# Mutating a minibinder against hydrogenase expression/formation protein

The target is hydrogenase expression/formation protein from Pseudomonadota.

Target sequence: MIETTEAHAPLVQRLAREFGATWVDETSVADWSAGGGDRVVLLAGDPVRFPEGVDVAAVLPELMKSFPNRFRIAVVPRDSEDAVAKRYGSQRWPTLLFFRDGQYVTAIAGMQDWDVYLSGVAAALAMPPSRPPTIGIPVVSQTGGSSCH

Starting binder: QEEREPRRRRRRRALFRMLRALIRRGQGDEDYLREIFEEYRERDPEAEEEARRIYREYLRRRRRQ

Predicted structure:
Amino acid sequence: MIETTEAHAPLVQRLAREFGATWVDETSVADWSAGGGDRVVLLAGDPVRFPEGVDVAAVLPELMKSFPNRFRIAVVPRDSEDAVAKRYGSQRWPTLLFFRDGQYVTAIAGMQDWDVYLSGVAAALAMPPSRPPTIGIPVVSQTGGSSCH
Amino acid sequence: QEEREPRRRRRRRALFRMLRALIRRGQGDEDYLREIFEEYRERDPEAEEEARRIYREYLRRRRRQ
């Protein structure tokens, strides 16, 4: 029996306990996103700084009901959310990240009205995969010589 | 510097607009609305009153079928 962890706010934990959400972190999210079909990761954010994240967690089950059998969901422990956000170029809280067959599709960033969530999810399920925004600094190889001479 | 009260009030309004919109569409369920009510009951007495009104409206709509 898997016990409930105190990895995030109670309404985020409820998604895993009652609505089939998988807990993922920066090391598992890519593999989870590749498990087939459309997959959505909630980045709820620090509940003190971004209390709206708990609100999105509260209504996400109704969003799933509006699109029955169209997507699976994952949640991220609070202490792993920044790393996942960085990986996928997310700079706002809360955010829903959309994936299809392991490929990033889009994100719905910030607290939105219900009709906007409905139209945003419909669009995300219909659009092709894309590249996530880049936040990090490009990797630069330094091997002891200069190539700019 | 921003006061926390105006930001919390804006967030509360946005959430309750969302809840009313989904209830008007015939969406929502009793357990989920109860959980939202419990989450906000102790944090904000104004939120409790408004959440209770939304919950009663949900129940009325369910009885109409």

All structures and effects on binding described here are computed predictions, not laboratory measurements.

## The surface around target D55 and E62

The starting binder is our first template, the design to beat, and a candidate carrying G28I and Y40V ranks worse. In the template, the backbone of loop residue G28 hydrogen-bonds to target E62, and Y40 on helix 2 to target D55. The candidate cannot be placed reliably, and either mutation could be responsible.

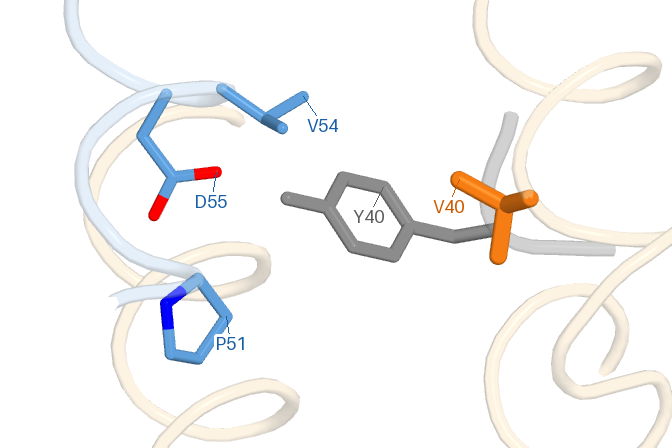
Y40V beside target P51, V54 and D55, with the old side chain gray, the new one orange and target residues blue. Here and below, any dashes link polar atoms that lie close in one sampled model; a bond that most other predictions lack is treated as absent in the text.

R11V, M18R and Y40N together are predicted to impair binding. On helix 1, R11 forms a salt bridge with target D55, and M18 nestles among target V59, M111, W114 and Y117. The new pose is uncertain, but replacing two partners of D55 and putting a charge into a hydrophobic pocket both look costly.

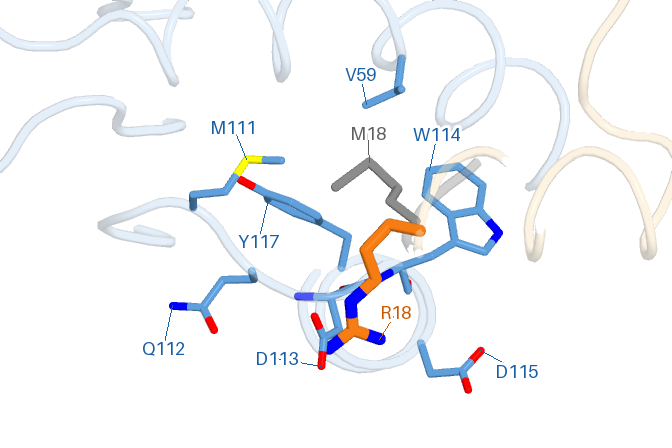
M18R overlaid on the template's pose, near target V59, M111, W114 and Y117.

With L15I and D31R, predicted affinity is higher, and this candidate becomes the template. I15 on helix 1 lies against target D55 as leucine does, and adds a backbone hydrogen bond to it. On helix 2, position 31 gives up a faint contact with target R14, and binder E35 leaves that arginine too. Neither mutation can be credited separately.

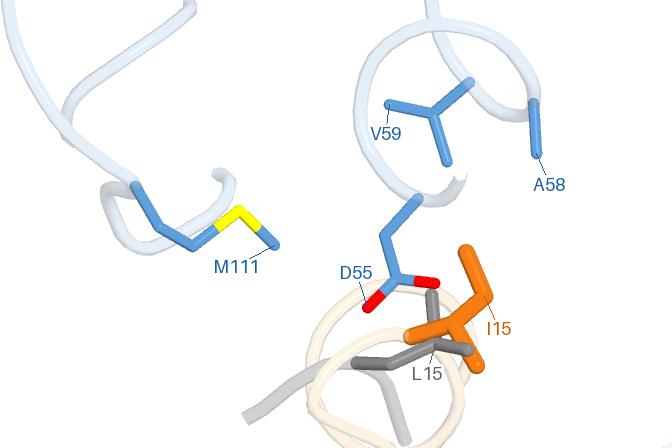
L15I with target D55, A58, V59 and M111.

G28I alone ranks far worse. With no trustworthy pose, the cause is an inference: glycine permits backbone angles that branched isoleucine resists, and the loop may need them to reach target E62.

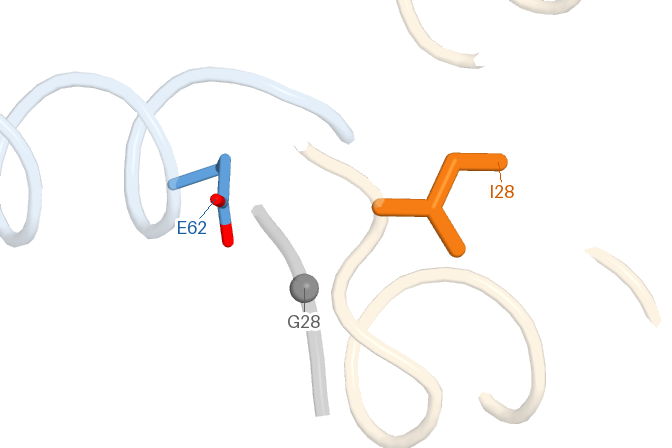
G28I next to target E62.

Combining L22F, D29H and I36V makes binding much less likely, by the model. In the template, L22 rests against target E62 and W114, D29 pairs with target K65, and I36 meets target A58. Resizing two hydrophobic side chains and removing a charge could spoil that fit, though the candidate's placement is too doubtful to tell.

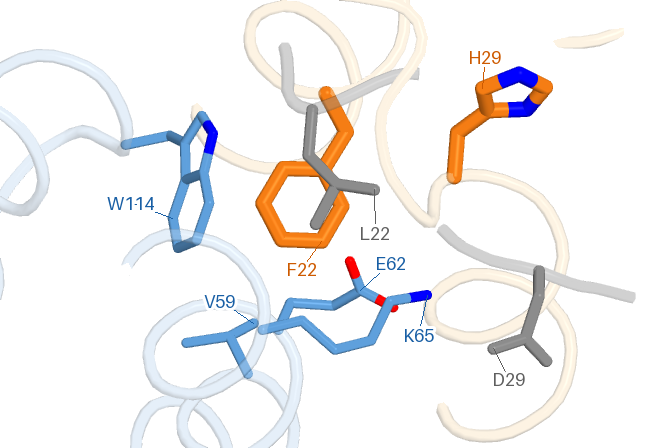
L22F and D29H among target V59, E62, K65 and W114.

## The two helices and their connecting loop

R13Q with E39K ranks about the same, so the template stays. Position 13 loses only marginal contacts. Position 39 leaves target L11, its lysine now forming a salt bridge with target D55 and a hydrogen bond to the backbone of target P51. The binder shifts, gaining contacts along helix 1 but losing others, including D29's bridge to target K65, so the changes may cancel.

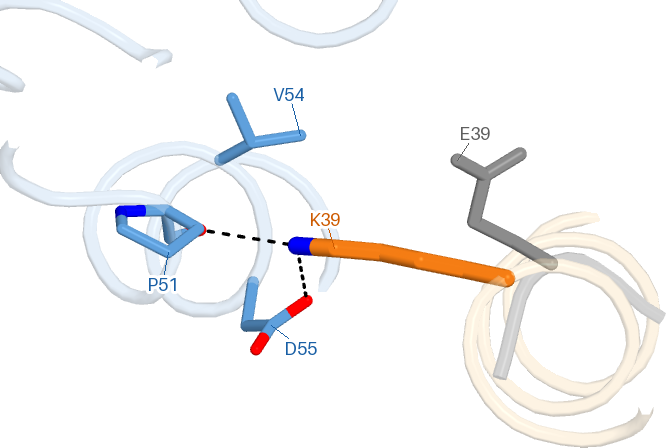
E39K near target P51, V54 and D55, with the template overlaid on the new pose.

The candidate with A14R, Y32D and E35I is predicted to bind better, and all three mutations carry forward. Binder R14 reaches target M111. Position 32 trades a hydrogen bond to the backbone of target A58 for salt bridges with target R14 and K65, despite lying near the acidic target E62. I35 leans on target R14 and removes a negative charge near target E18, while binder D29 gains a backbone hydrogen bond to target E62. Better charge matching plausibly contributes.

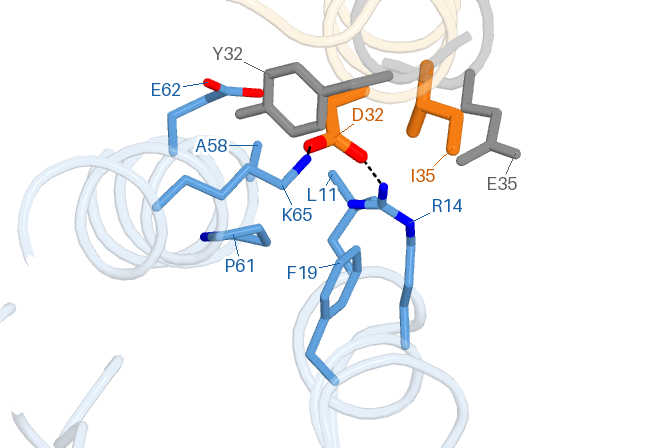
Y32D and E35I facing target R14, A58, E62 and K65.

A21V, Q27R and D29P give a much lower predicted affinity. The template's A21 and Q27 both touch target W114, and Q27 hydrogen-bonds to it and to target S66. No dependable pose emerges, but proline would remove the charge that pairs with target K65 and constrain the loop.

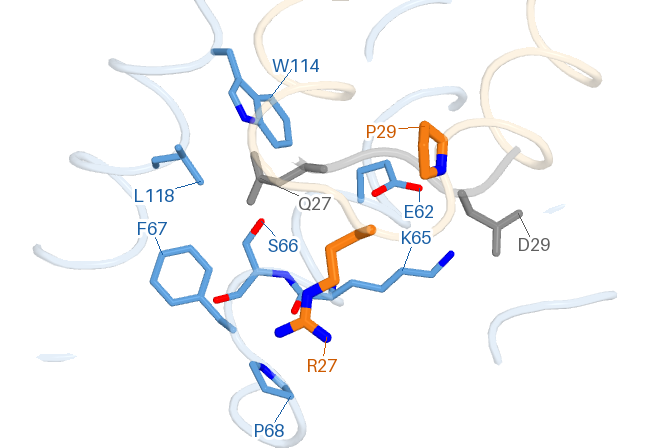
Q27R and D29P overlaid on the template's pose, near target E62, K65, S66 and W114.

I15L and R25A, both on helix 1, rank far worse together. Leucine still touches target D55, whereas alanine loses R25's salt bridge to target D115 and its contact with target L118. That loss is the more visible explanation, although the reversion at 15 may also matter.

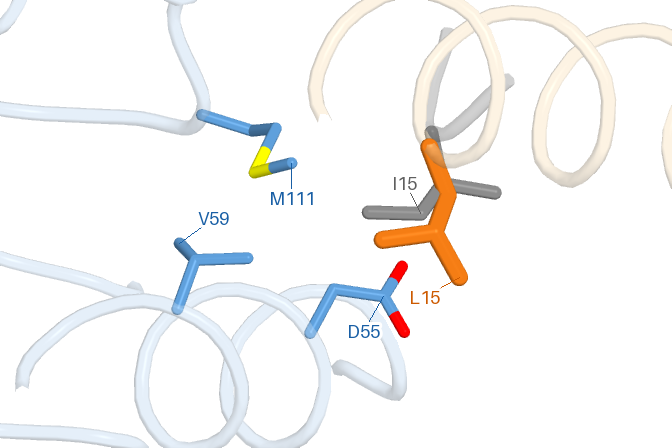
I15L beside target D55, V59 and M111.

I35Y leaves predicted binding essentially unchanged and is not kept. The side chain exchanges target R14 for target L11, suggesting that either contact serves about equally well.

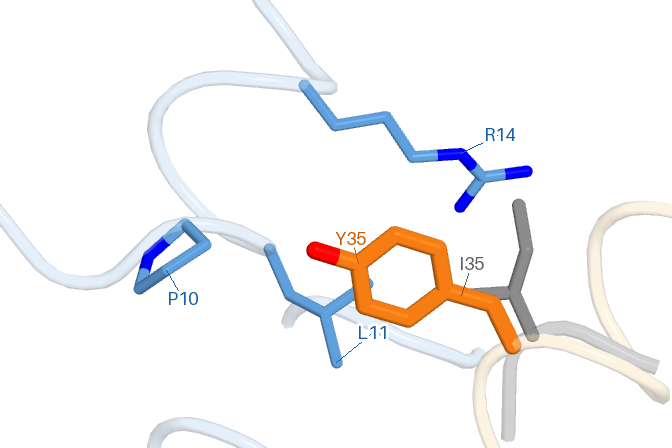
I35Y near target P10, L11 and R14.

Y40V on its own is predicted to improve binding greatly, and it joins the template. By now the tyrosine only grazes target D55, and valine makes no lasting contact, but binder I36 gains one with target V59. A smaller side chain may let helix 2 settle better, though the contacts hardly explain so large a gain. The first candidate also carries Y40V, in a different template and alongside G28I, which may mask any benefit.

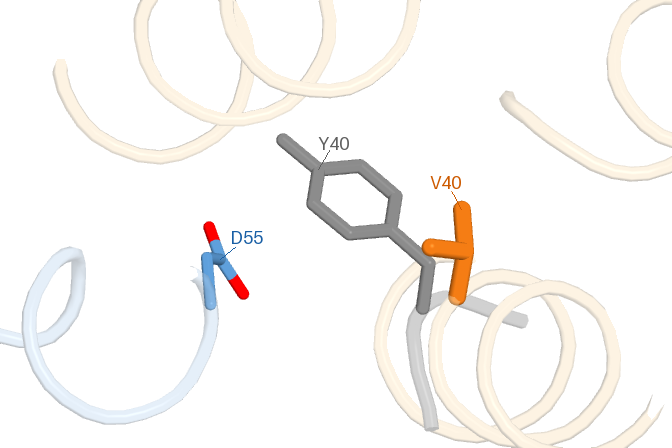
Y40V beside target D55.

## The contacts with target K65 and R14

With D29T, the design is far less likely to bind, by the model. Threonine only brushes target E62 and K65, losing the backbone hydrogen bond to the first and the salt bridge to the second, and binder I36 parts from target V59. The aspartate seems to anchor the loop.

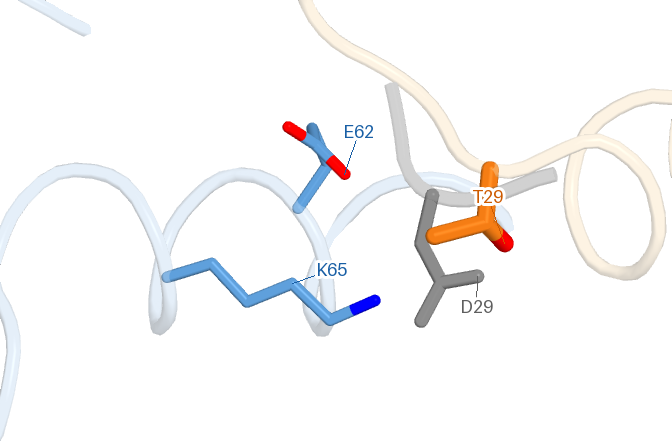
D29T with target E62 and K65.

A candidate bearing A21I, I35E and F37L ranks far worse. I21 still meets target W114, E35 forms a salt bridge with target R14, and binder R11 loses its hydrogen bond to the backbone of target P51. These modest changes explain little. Position 37 has no stable target contact either way, so any effect there may involve the binder's own fold.

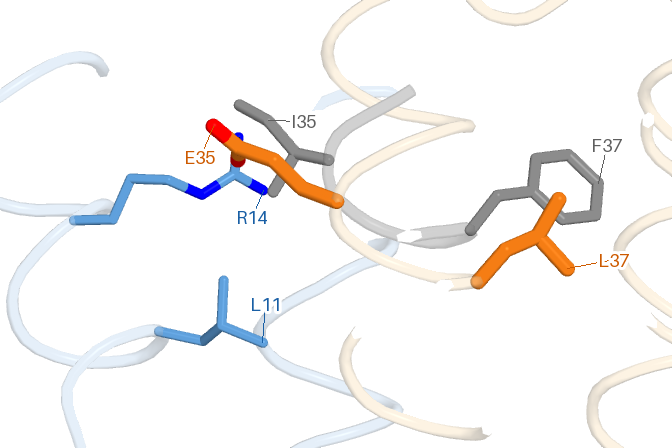
I35E and F37L, shown with target L11 and R14.

Predicted affinity is much lower with D32R. The arginine spreads over target F19 and P61 and pairs with target E62, but it forfeits the bridges to target R14 and K65 and brings a positive charge near that lysine. The two basic residues apparently matter more here than the added packing.

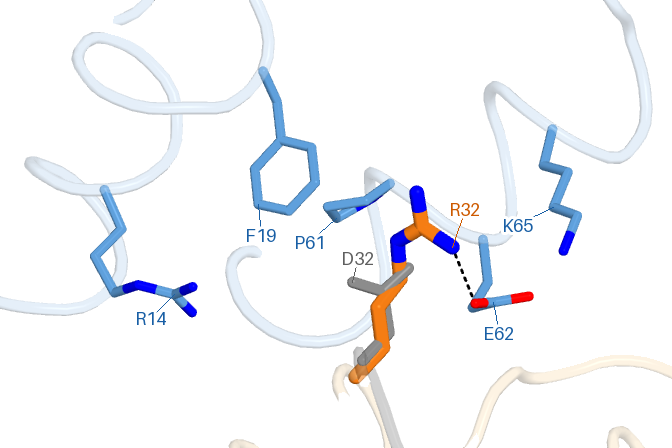
D32R among target R14, F19, P61, E62 and K65.

## The W114 patch, the loop and helix 3

M18I with R25S is predicted to bind far worse. Isoleucine touches target D113 and W114 but no longer reaches V59, M111 or Y117, and serine loses the hold on target D115 and L118. The hydrogen bonds from binder Q27 to target W114 and from binder G28 to target E62 also disappear. Both long side chains probably help seat helix 1, though their effects are not separated.

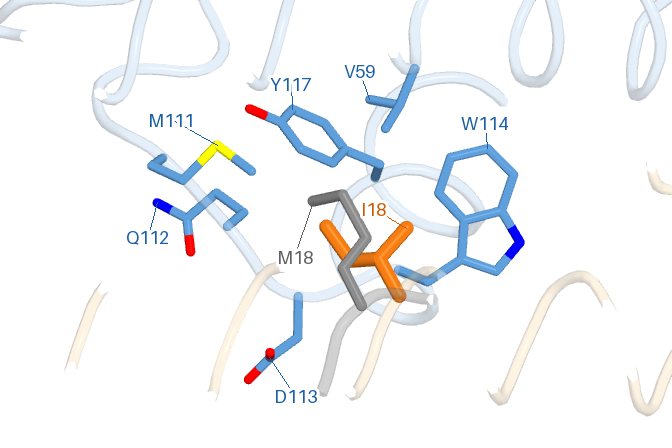
M18I with target V59, M111, D113, W114 and Y117.

Pairing D29T with R53E ranks far worse. Threonine again loosens the loop's grip on target E62 and K65, while position 53 on helix 3 stays off the interface. Given its effect alone, D29T could account for the result.

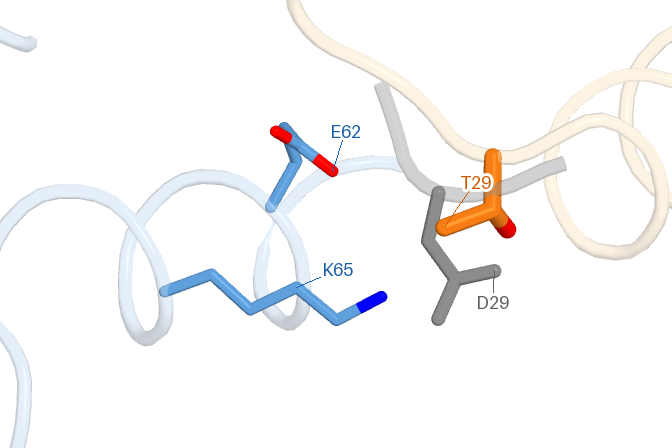
D29T near target E62 and K65.

R62E, on the binder's helix 3, is predicted to impair binding. Neither side chain engages the target, so the contacts offer no explanation.

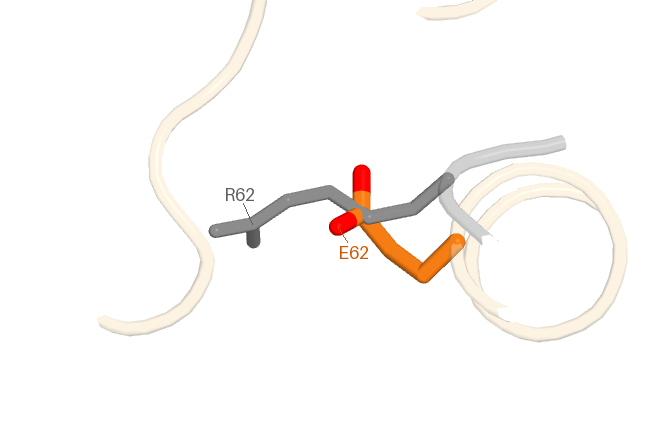
Binder mutation R62E, with no target residue close enough to draw.

R11M, L22Y and R25A leave the candidate much less likely to bind, by the model. They remove the arginines that pair with target D55 and D115, and enlarge the side chain beside target W114. The pose is unresolved, but helix 1 has plausibly lost two anchors.

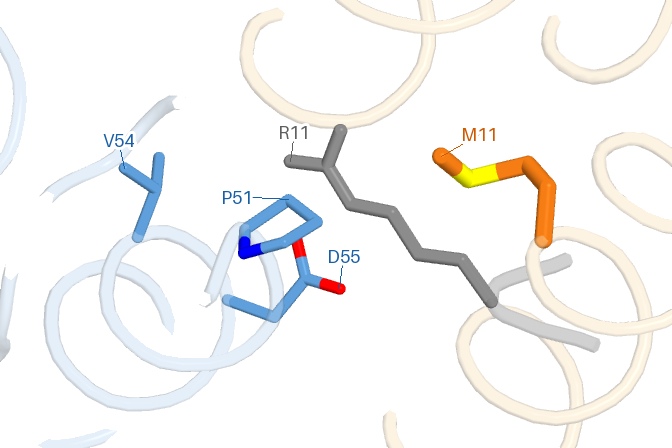
R11M overlaid on the template's pose, near target P51, V54 and D55.

Together, R17Y, M18F and D32R rank far worse. The template's R17 pairs with target D113, which tyrosine cannot do by charge, and a rigid ring may fit M18's pocket poorly. Without a reliable pose these remain guesses, especially as D32R alone carries a large penalty.

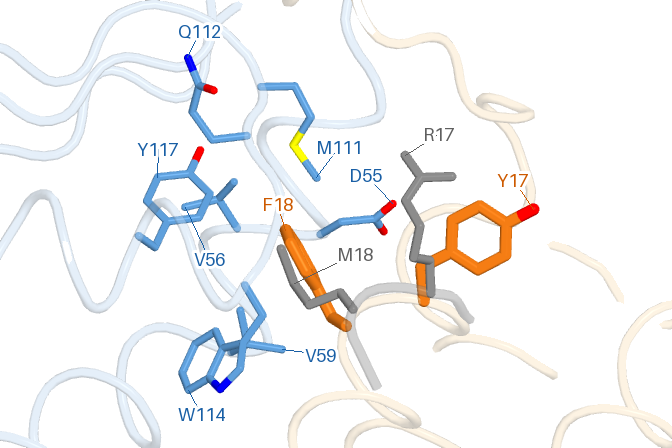
M18F and R17Y near target V59, M111, W114 and Y117.

## The interface as a whole

The best design carries A14R, L15I, D31R, Y32D, E35I and Y40V. It ranks far better than the start, and its interface is predicted with confidence.

Final binder: QEEREPRRRRRRRRIFRMLRALIRRGQGDERDLRIIFEEVRERDPEAEEEARRIYREYLRRRRRQ

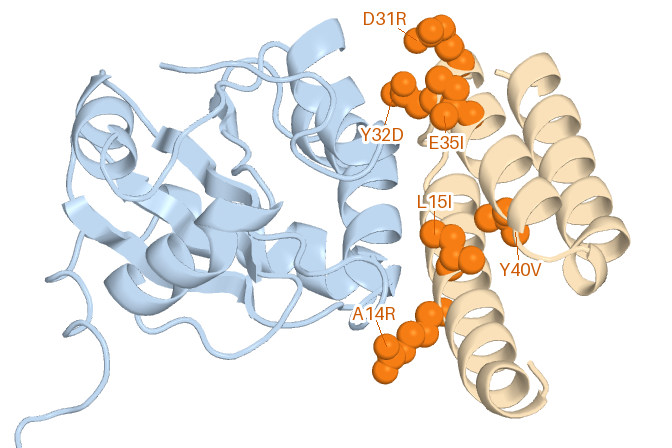
The final complex, with the target pale blue, the binder pale orange and side chains that differ from the start as orange spheres.

On helix 1, the predictions favor a flexible hydrophobic side chain, M18, in the pocket formed by target V59, M111, W114 and Y117, with A21 and L22 against W114. Around this core, binder arginines 11, 17 and 25 pair with target D55, D113 and D115, respectively.

In the loop, they favor glycine at 28 and aspartate at 29, facing target E62 and K65, with Q27 supplying further hydrogen bonds. On helix 2, they favor an acid at 32 between target R14 and K65, isoleucine or tyrosine at 35, I36 against target A58 and V59, and valine over tyrosine at 40.

The clearest things to avoid, by the model, are isoleucine at 28, losing the acid at 29 and reversing the charge at 32. Every candidate that replaces M18 or R25 also ranks worse, although always in company with other mutations.